The target is a gamma-glutamylcyclotransferase AIG2-like domain-containing protein from the Terrabacteria group, and its sequence here may cover just one domain.

Target sequence: MNADIHVFVYGTLKPGEANFDRYCRNKVITSHRAYINGDLYHLPTCGYPGATHGTNKVQGFVLSFNNSAILIDLDELEDYDPQRQPAENDYTRELVTTHTPDRILQISAWAYFMTPQQIYQLNGILIPDGWWEG

Starting minibinder, 80 residues: SRRRLSLADARREAREFERRARELSEKARRKEATPFVRRRMERFLEKAEKFIAEMFGGADELEVNKARVALEKFEALVLS

This is the structural model for those sequences.
Amino acid sequence: MNADIHVFVYGTLKPGEANFDRYCRNKVITSHRAYINGDLYHLPTCGYPGATHGTNKVQGFVLSFNNSAILIDLDELEDYDPQRQPAENDYTRELVTTHTPDRILQISAWAYFMTPQQIYQLNGILIPDGWWEG
Amino acid sequence: SRRRLSLADARREAREFERRARELSEKARRKEATPFVRRRMERFLEKAEKFIAEMFGGADELEVNKARVALEKFEALVLS
Repeated sequence: MNADIHVFVYGTLKPGEANFDRYCRNKVITSHRAYINGDLYHLPTCGYPGATHGTNKVQGFVLSFNNSAILIDLDELEDYDPQRQPAENDYTRELVTTHTPDRILQISAWAYFMTPQQIYQLNGILIPDGWWEG
Repeated sequence: SRRRLSLADARREAREFERRARELSEKARRKEATPFVRRRMERFLEKAEKFIAEMFGGADELEVNKARVALEKFEALVLS
């Protein structure tokens, strides 16, 4: 069976973080380190990070799944509803290009973003190396 | 991990969730917050009744985890 759903994770869904076992461990087929273009923020009022589009590197993992039903669960976790405006969601899910650390392989994956206004309202603090730990 | 809970366990989770949500909701009512933060707190409160009902009806571990994560996010906003 081919893995056909890729999700880039940079926060609580990373292997070793709080929500990986809750949401992914029993469903994930493969995982590998990757990065995306973007800016990663620590959110002091939250137990999780947020990312925006941007020119830095957000470090994380691509998780691969063989069933799109995973997106239903993750959208609920991230409080994303495609019928709402981005400002009304906690995150918005977008398809992005991911890169392996050696920059040889690129895979399109879903990732969850905040808007710059949401980061501002949550007092986001840029994480310059793009690596969040809970 | 992603297995169904017994009905008793799911109901225990629902009671714990309800108790903590009520406690935090009282603090949220008194908190001075921006309209942005206030709206996020209110969205949790709109969802809380659904989480409770689902758990009393016999939720699986994933549904309980979703409720826990929502409550954790709400707690962080209230106590920030």

The site on the target combines acidic residues (D73, E76, D79, E88, D90) and the basic R22 with nonpolar surface at Y23, C46, Y48, L77 and L122. The binder meets it mainly through helices 2 and 3. All structures and outcomes below are model predictions, and none has been tested experimentally.

Each round makes one substitution in the parent sequence, the best binder up to that point, and only predicted improvements are carried forward.

## Round 1: R40L

R40, on binder helix 2, forms a salt bridge with target D90 and a hydrogen bond to the N89 backbone. The R40L variant is predicted to bind the target worse. It cannot be placed reliably, but the polar contacts that leucine lacks may matter in this particular parent sequence.

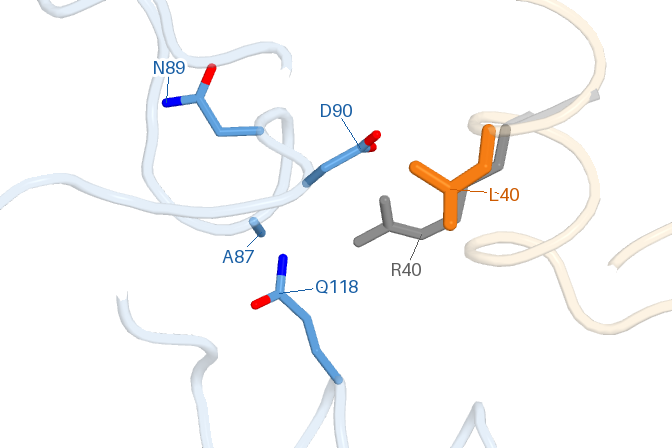
R40L near target N89 and D90, with the old side chain gray, the new one orange and target residues blue. Here and below, any dashes link polar atoms that lie close in one sampled model; the description keeps to bonds found in a majority of the models.

## Round 2: R39I

The adjacent binder residue, R39, lies against target E88 and pairs with its charge. In the model, the R39I variant associates less readily than the parent sequence. Its bound position is uncertain, although loss of the salt bridge is a plausible cause.

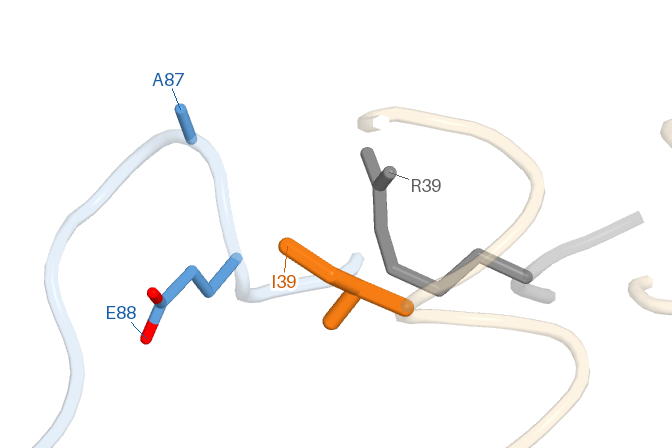
R39I beside target A87 and E88.

## Round 3: R39W

Tryptophan now replaces the same arginine opposite target E88. With R39W, the binder is expected to end up binding worse. No dependable structure emerges. Neither a branched nor an aromatic side chain stands in for arginine, which suggests that charge counts for more than bulk here.

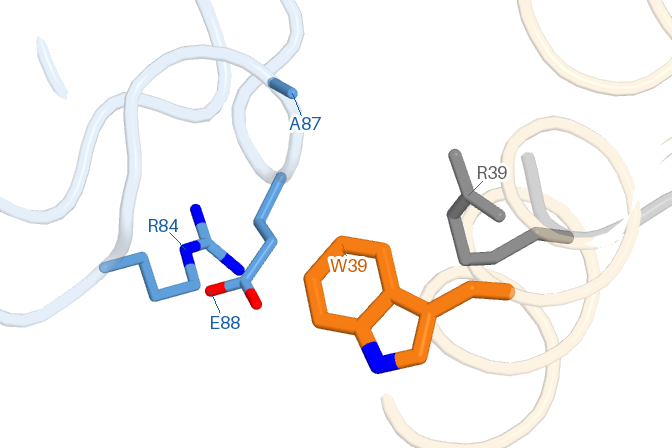
R39W with target R84, A87 and E88.

## Round 4: V37Q

V37, on binder helix 2, only grazes target Q121. The V37Q variant is computed to bind the target worse. The glutamine's contacts are unresolved, and valine's marginal contact does not explain the decline.

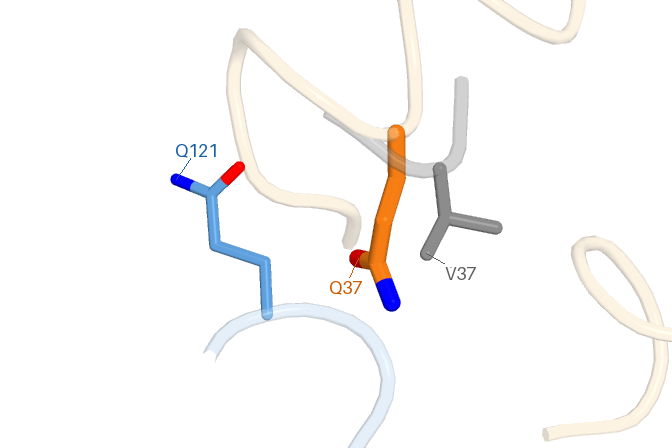
V37Q next to target Q121.

## Round 5: A76G

A76, on binder helix 3, rests against target C46. The A76G variant is predicted to associate less readily than the parent sequence. The model does not settle on a complex. Glycine removes the contacting methyl group and tends to loosen helices, and either effect could contribute.

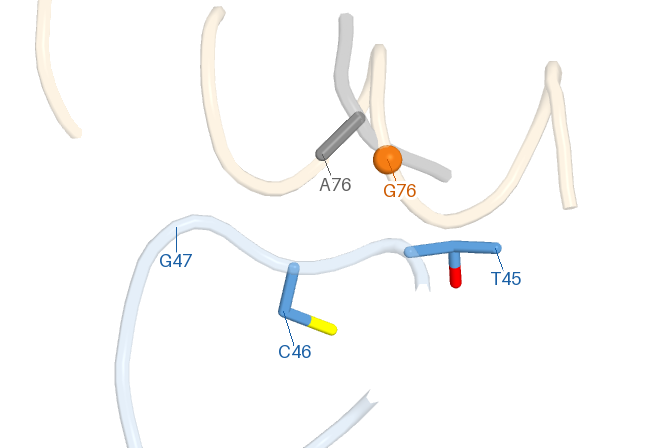
A76G facing target T45, C46 and G47.

## Round 6: K73H

K73, on binder helix 3, lies along target Y48, donates a hydrogen bond to the L77 backbone and forms a salt bridge with D90. As for K73H, the modelled binder ends up binding worse. Its placement is unclear, but the shorter, mostly neutral histidine probably cannot reproduce these interactions.

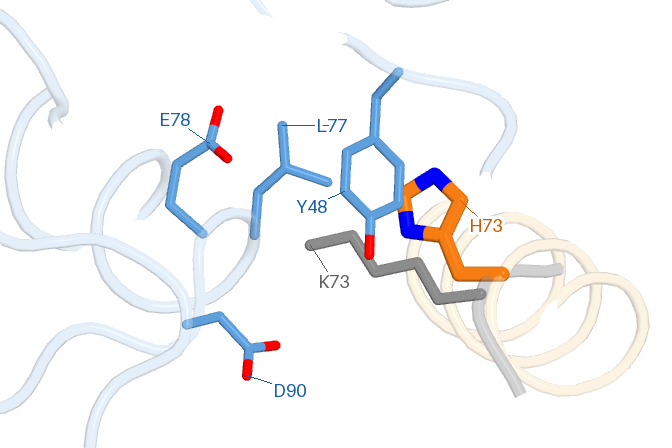
K73H among target Y48, L77, E78 and D90.

## Round 7: E72Y

E72, also on binder helix 3, forms a salt bridge with target R22. The E72Y variant is expected to bind the target worse. The tyrosine's contacts cannot be assigned, and the likely cost is the missing negative charge opposite that arginine.

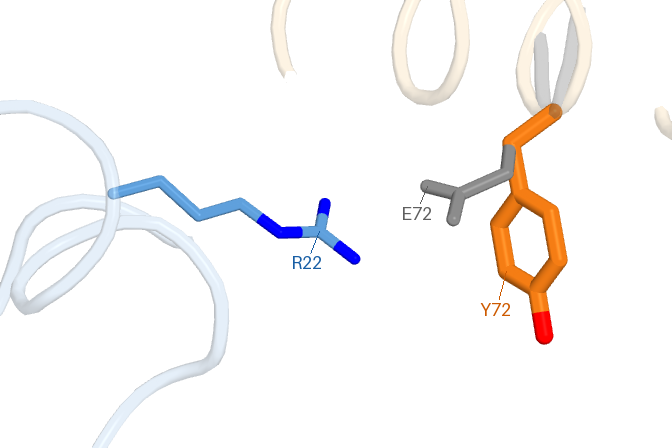
E72Y near target R22, with the variant superimposed on the parent's pose.

## Round 8: R2F

R2, in the binder's N-terminal loop, makes only glancing contact with target D21 and N26. The R2F variant is predicted to associate far more readily than the parent sequence, and the substitution is carried forward.

F2 settles against target R22, Y23 and K27, while binder N65 gains a hydrogen bond to the target's R22 backbone. The phenyl ring probably suits the surface formed by a tyrosine and the hydrocarbon stems of two basic residues, whose charges would tend to repel arginine.

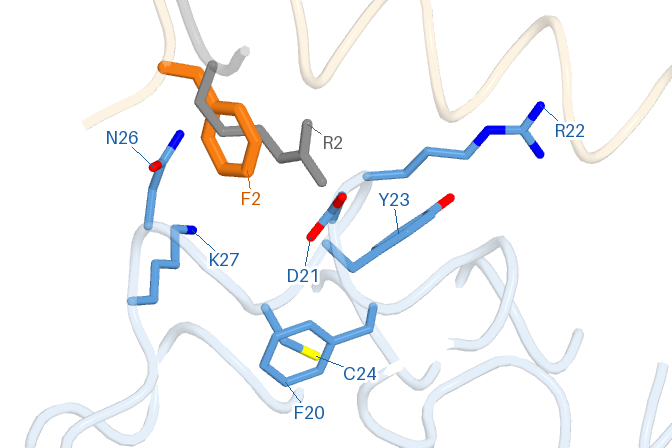
R2F with target D21, R22, Y23, N26 and K27.

## Round 9: R43Y

R43, on binder helix 2, forms salt bridges with target D79 and D90 and a hydrogen bond to the E88 backbone, despite the nearby positive charge of target R84. With R43Y, the binder is computed to end up binding far worse. No reliable arrangement is found, and a neutral ring presumably cannot link the two carboxylates as arginine does.

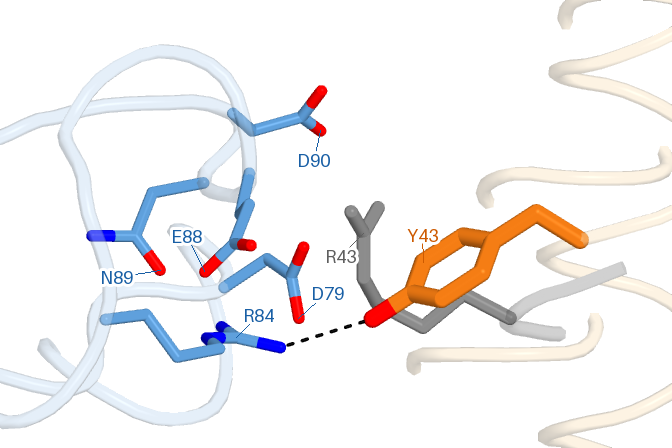
R43Y among target D79, R84, E88 and D90.

## Round 10: A76S

Serine adds a hydroxyl to binder A76, the helix 3 residue that meets target C46. The A76S variant is predicted to bind the target far worse. Its geometry remains undetermined. Taken with the glycine result, this suggests a preference for a small, nonpolar residue that favors a helix.

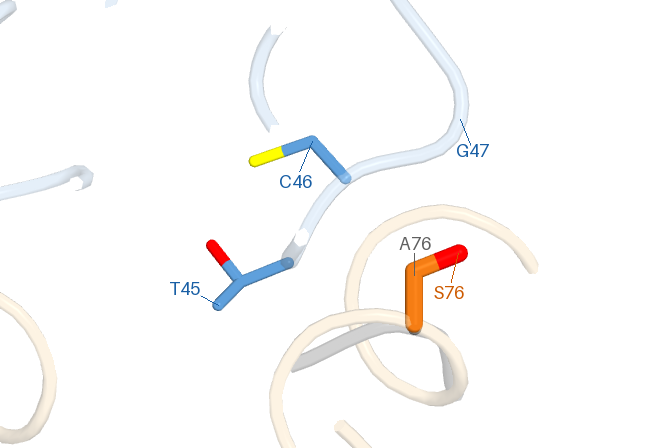
A76S opposite target T45, C46 and G47.

## Round 11: F36Y

F36, on binder helix 2, sits against target Q118, Q121 and L122. In the model, the F36Y variant associates far less readily than the parent sequence. There is no trustworthy structure to inspect, but the added hydroxyl may crowd the target helix or become buried without a hydrogen-bond partner.

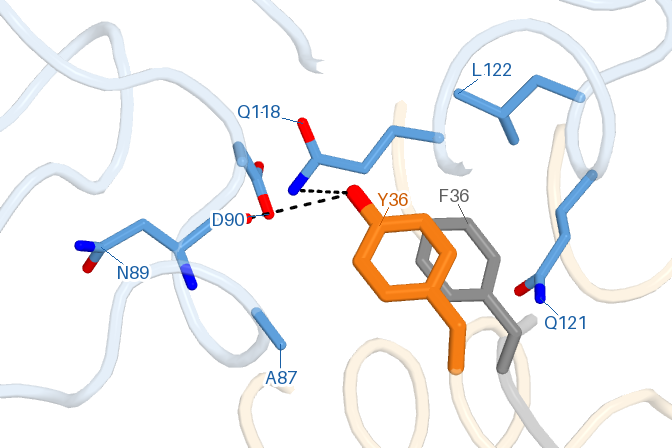
F36Y near target D90, Q118, Q121 and L122.

## Round 12: R43D

Aspartate reverses the charge of binder R43, which pairs with target D79 and D90. As for R43D, the binder is expected to end up binding far worse. The new contacts are unknown. Repulsion may contribute, but the feature shared with R43Y is the loss of a long, positive side chain.

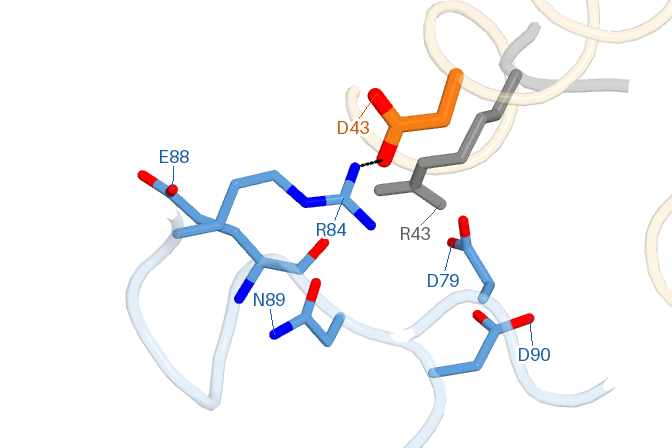
R43D with target D79, R84, E88 and D90.

## Round 13: V37I

In the current parent sequence, V37 on helix 2 has no persistent contact with the target. The V37I variant is predicted to bind the target better, and the substitution is kept alongside R2F.

I37 just brushes target L122, a contact too light to explain the gain with any certainty. Given the glutamine result, nonpolar packing at the edge of the interface or within the binder may be involved.

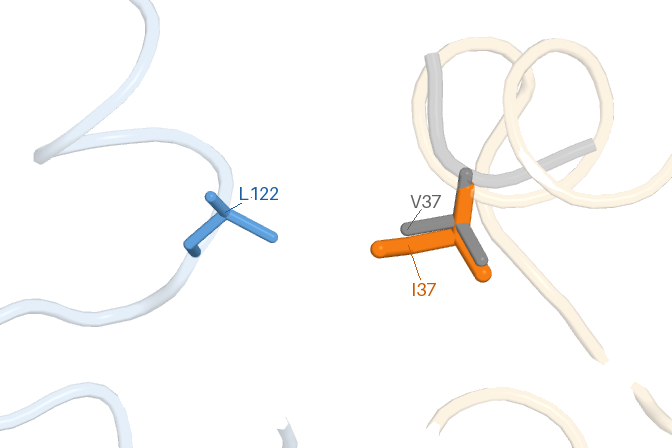
V37I beside target L122.

## Round 14: K73G

Binder K73 still contacts target Y48 and the L77 backbone, although its salt bridge is now with target E78. The K73G variant is computed to associate far less readily than the parent sequence. Its binding mode is unresolved. Like histidine, glycine lacks the reach and charge that seem to matter here, and it may also destabilize helix 3.

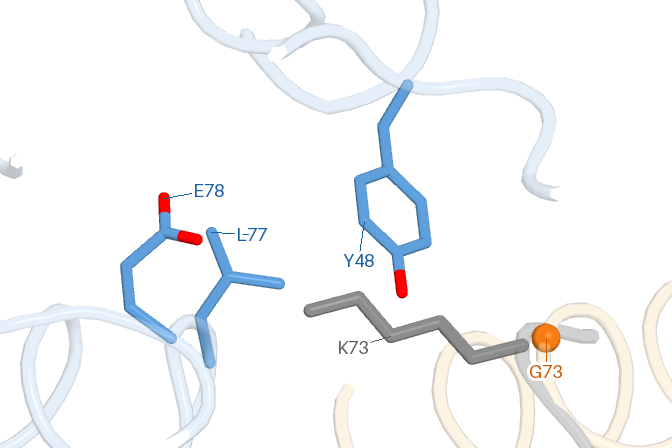
K73G near target Y48, L77 and E78, with the variant superimposed on the parent's pose.

## Round 15: E72Y

This substitution recurs in a parent sequence carrying R2F/V37I, where E72 still pairs with target R22. With E72Y, the modelled binder ends up binding far worse. Again it cannot be positioned with confidence, and the gains elsewhere apparently do not make the salt bridge dispensable.

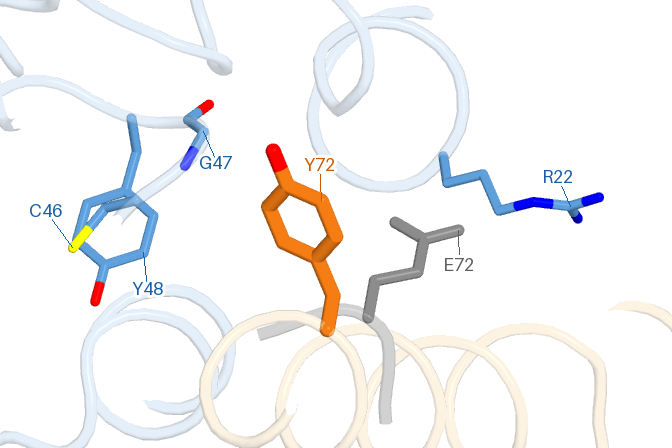
E72Y with target R22, C46, G47 and Y48.

## Round 16: F44H

F44, on binder helix 2, makes no consistent contact with the target. The F44H variant is predicted to bind the target far better, and the substitution joins R2F/V37I in the parent sequence.

H44 forms a hydrogen bond with target D90, which a phenyl ring cannot do. Binder R40 gains contact with target L122, and binder K47 engages target E76 through a salt bridge and a backbone hydrogen bond. Meanwhile, binder K66 loses its salt bridge to E76 and its packing against target D73. The gain probably reflects both the new polar partner for D90 and this wider adjustment.

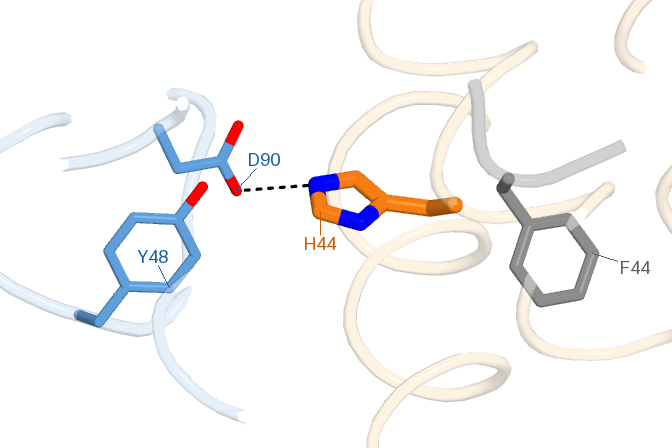
F44H beside target Y48 and D90.

## Round 17: K66Y

K66, on binder helix 3, lies against target Y23 and retains a salt bridge with D73. The K66Y variant is expected to associate far less readily than the parent sequence.

Y66 forms a hydrogen bond with target D73 and leans on E76. Binder R40 no longer packs against target D90, and target R22 loses both its hydrogen bond with binder N65 and its contact with binder V69. A neutral hydrogen bond seems a poor exchange for the charge pair, and the ring may shift the binder.

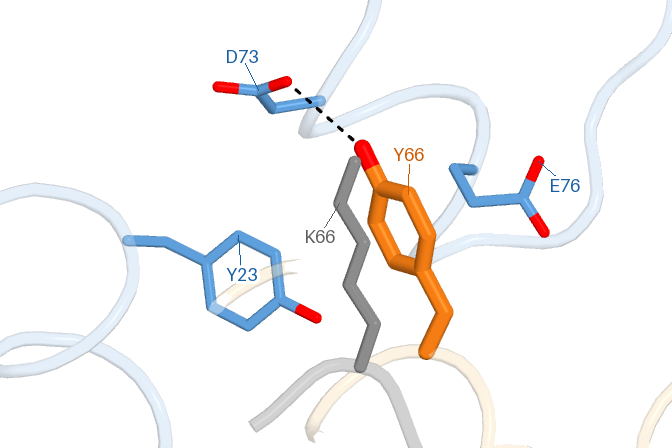
K66Y among target Y23, D73 and E76.

## Round 18: R40I

Binder R40 now rests against target D90 and L122, keeping its salt bridge with the aspartate. As for R40I, the binder is predicted to end up binding about as well as before, so the parent sequence keeps arginine.

I40 makes only faint contact with either target residue. The contrast with R40L may arise because binder H44 now also engages D90, but the two rounds differ in both side chain and parent, so the cause is not isolated.

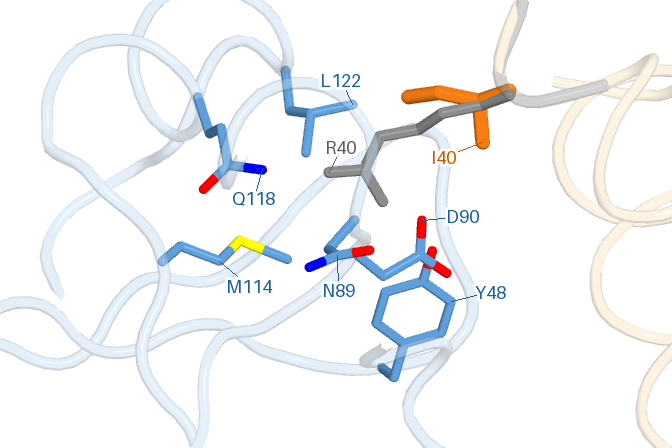
R40I near target N89, D90, Q118 and L122.

## Round 19: V69E

V69, on binder helix 3, nestles against target R22 and L77. The V69E variant is computed to bind the target worse, and valine is retained.

E69 keeps the L77 contact and adds a hydrogen bond to target N19 and a salt bridge with R22. However, binder N65 loses its bond to the R22 backbone, and binder K66 comes away from target Y23. These losses, with the cost of stripping water from a carboxylate, may outweigh the new interactions.

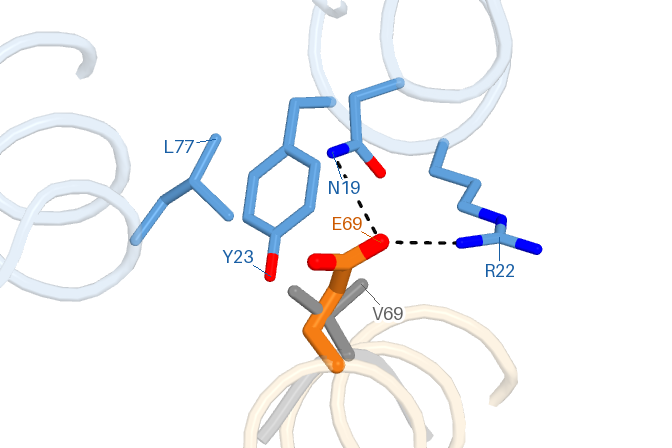
V69E among target N19, R22, Y23 and L77.

## The resulting design

The best design overall carries R2F/V37I/F44H. It is predicted to bind far better than the starting minibinder, and its interface is modelled with confidence.

Final sequence: SFRRLSLADARREAREFERRARELSEKARRKEATPFIRRRMERHLEKAEKFIAEMFGGADELEVNKARVALEKFEALVLS

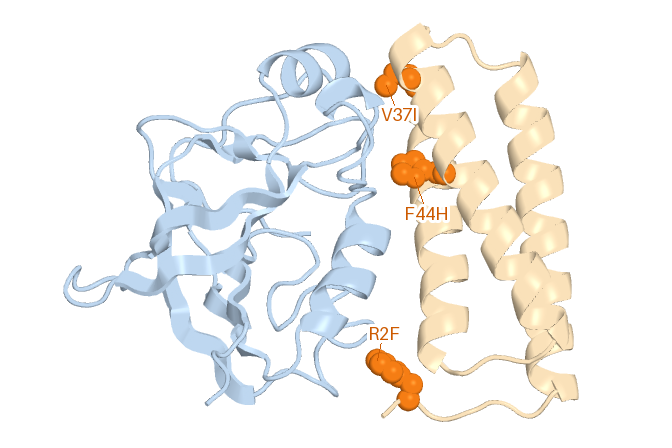
The whole final complex, with the target pale blue, the binder pale orange and the R2F/V37I/F44H side chains as orange spheres.

## What the target favors in a binder

The predictions favor positive charges and hydrogen-bond donors opposite the target's acidic residues. Binder R43 spans target D79 and D90, binder H44 bonds to D90, and binder K66 pairs with target D73. Binder K47 reaches target E76 and D79, although no round tests it. A long lysine is also preferred at binder position 73, beside target Y48 and the L77 backbone, while position 72 calls for an acid to meet target R22.

Around these polar contacts, the predictions favor closely fitted nonpolar side chains. These are phenylalanine at binder position 2 against target R22, Y23 and K27, phenylalanine at 36 against target Q118, Q121 and L122, isoleucine at 37, valine at 69 and alanine at 76. Position 40 tolerates isoleucine in the final design. Arginine is preferred at 39 in the starting binder, although it is not among the final contacts.

The predictions disfavor removing the charges at binder positions 43, 66, 72 and 73, adding polar groups at 36, 37, 69 or 76, and placing glycine at 73 or 76. Even a single added hydroxyl can sharply reduce modelled binding, and a new salt bridge need not help when neighboring contacts are lost with it.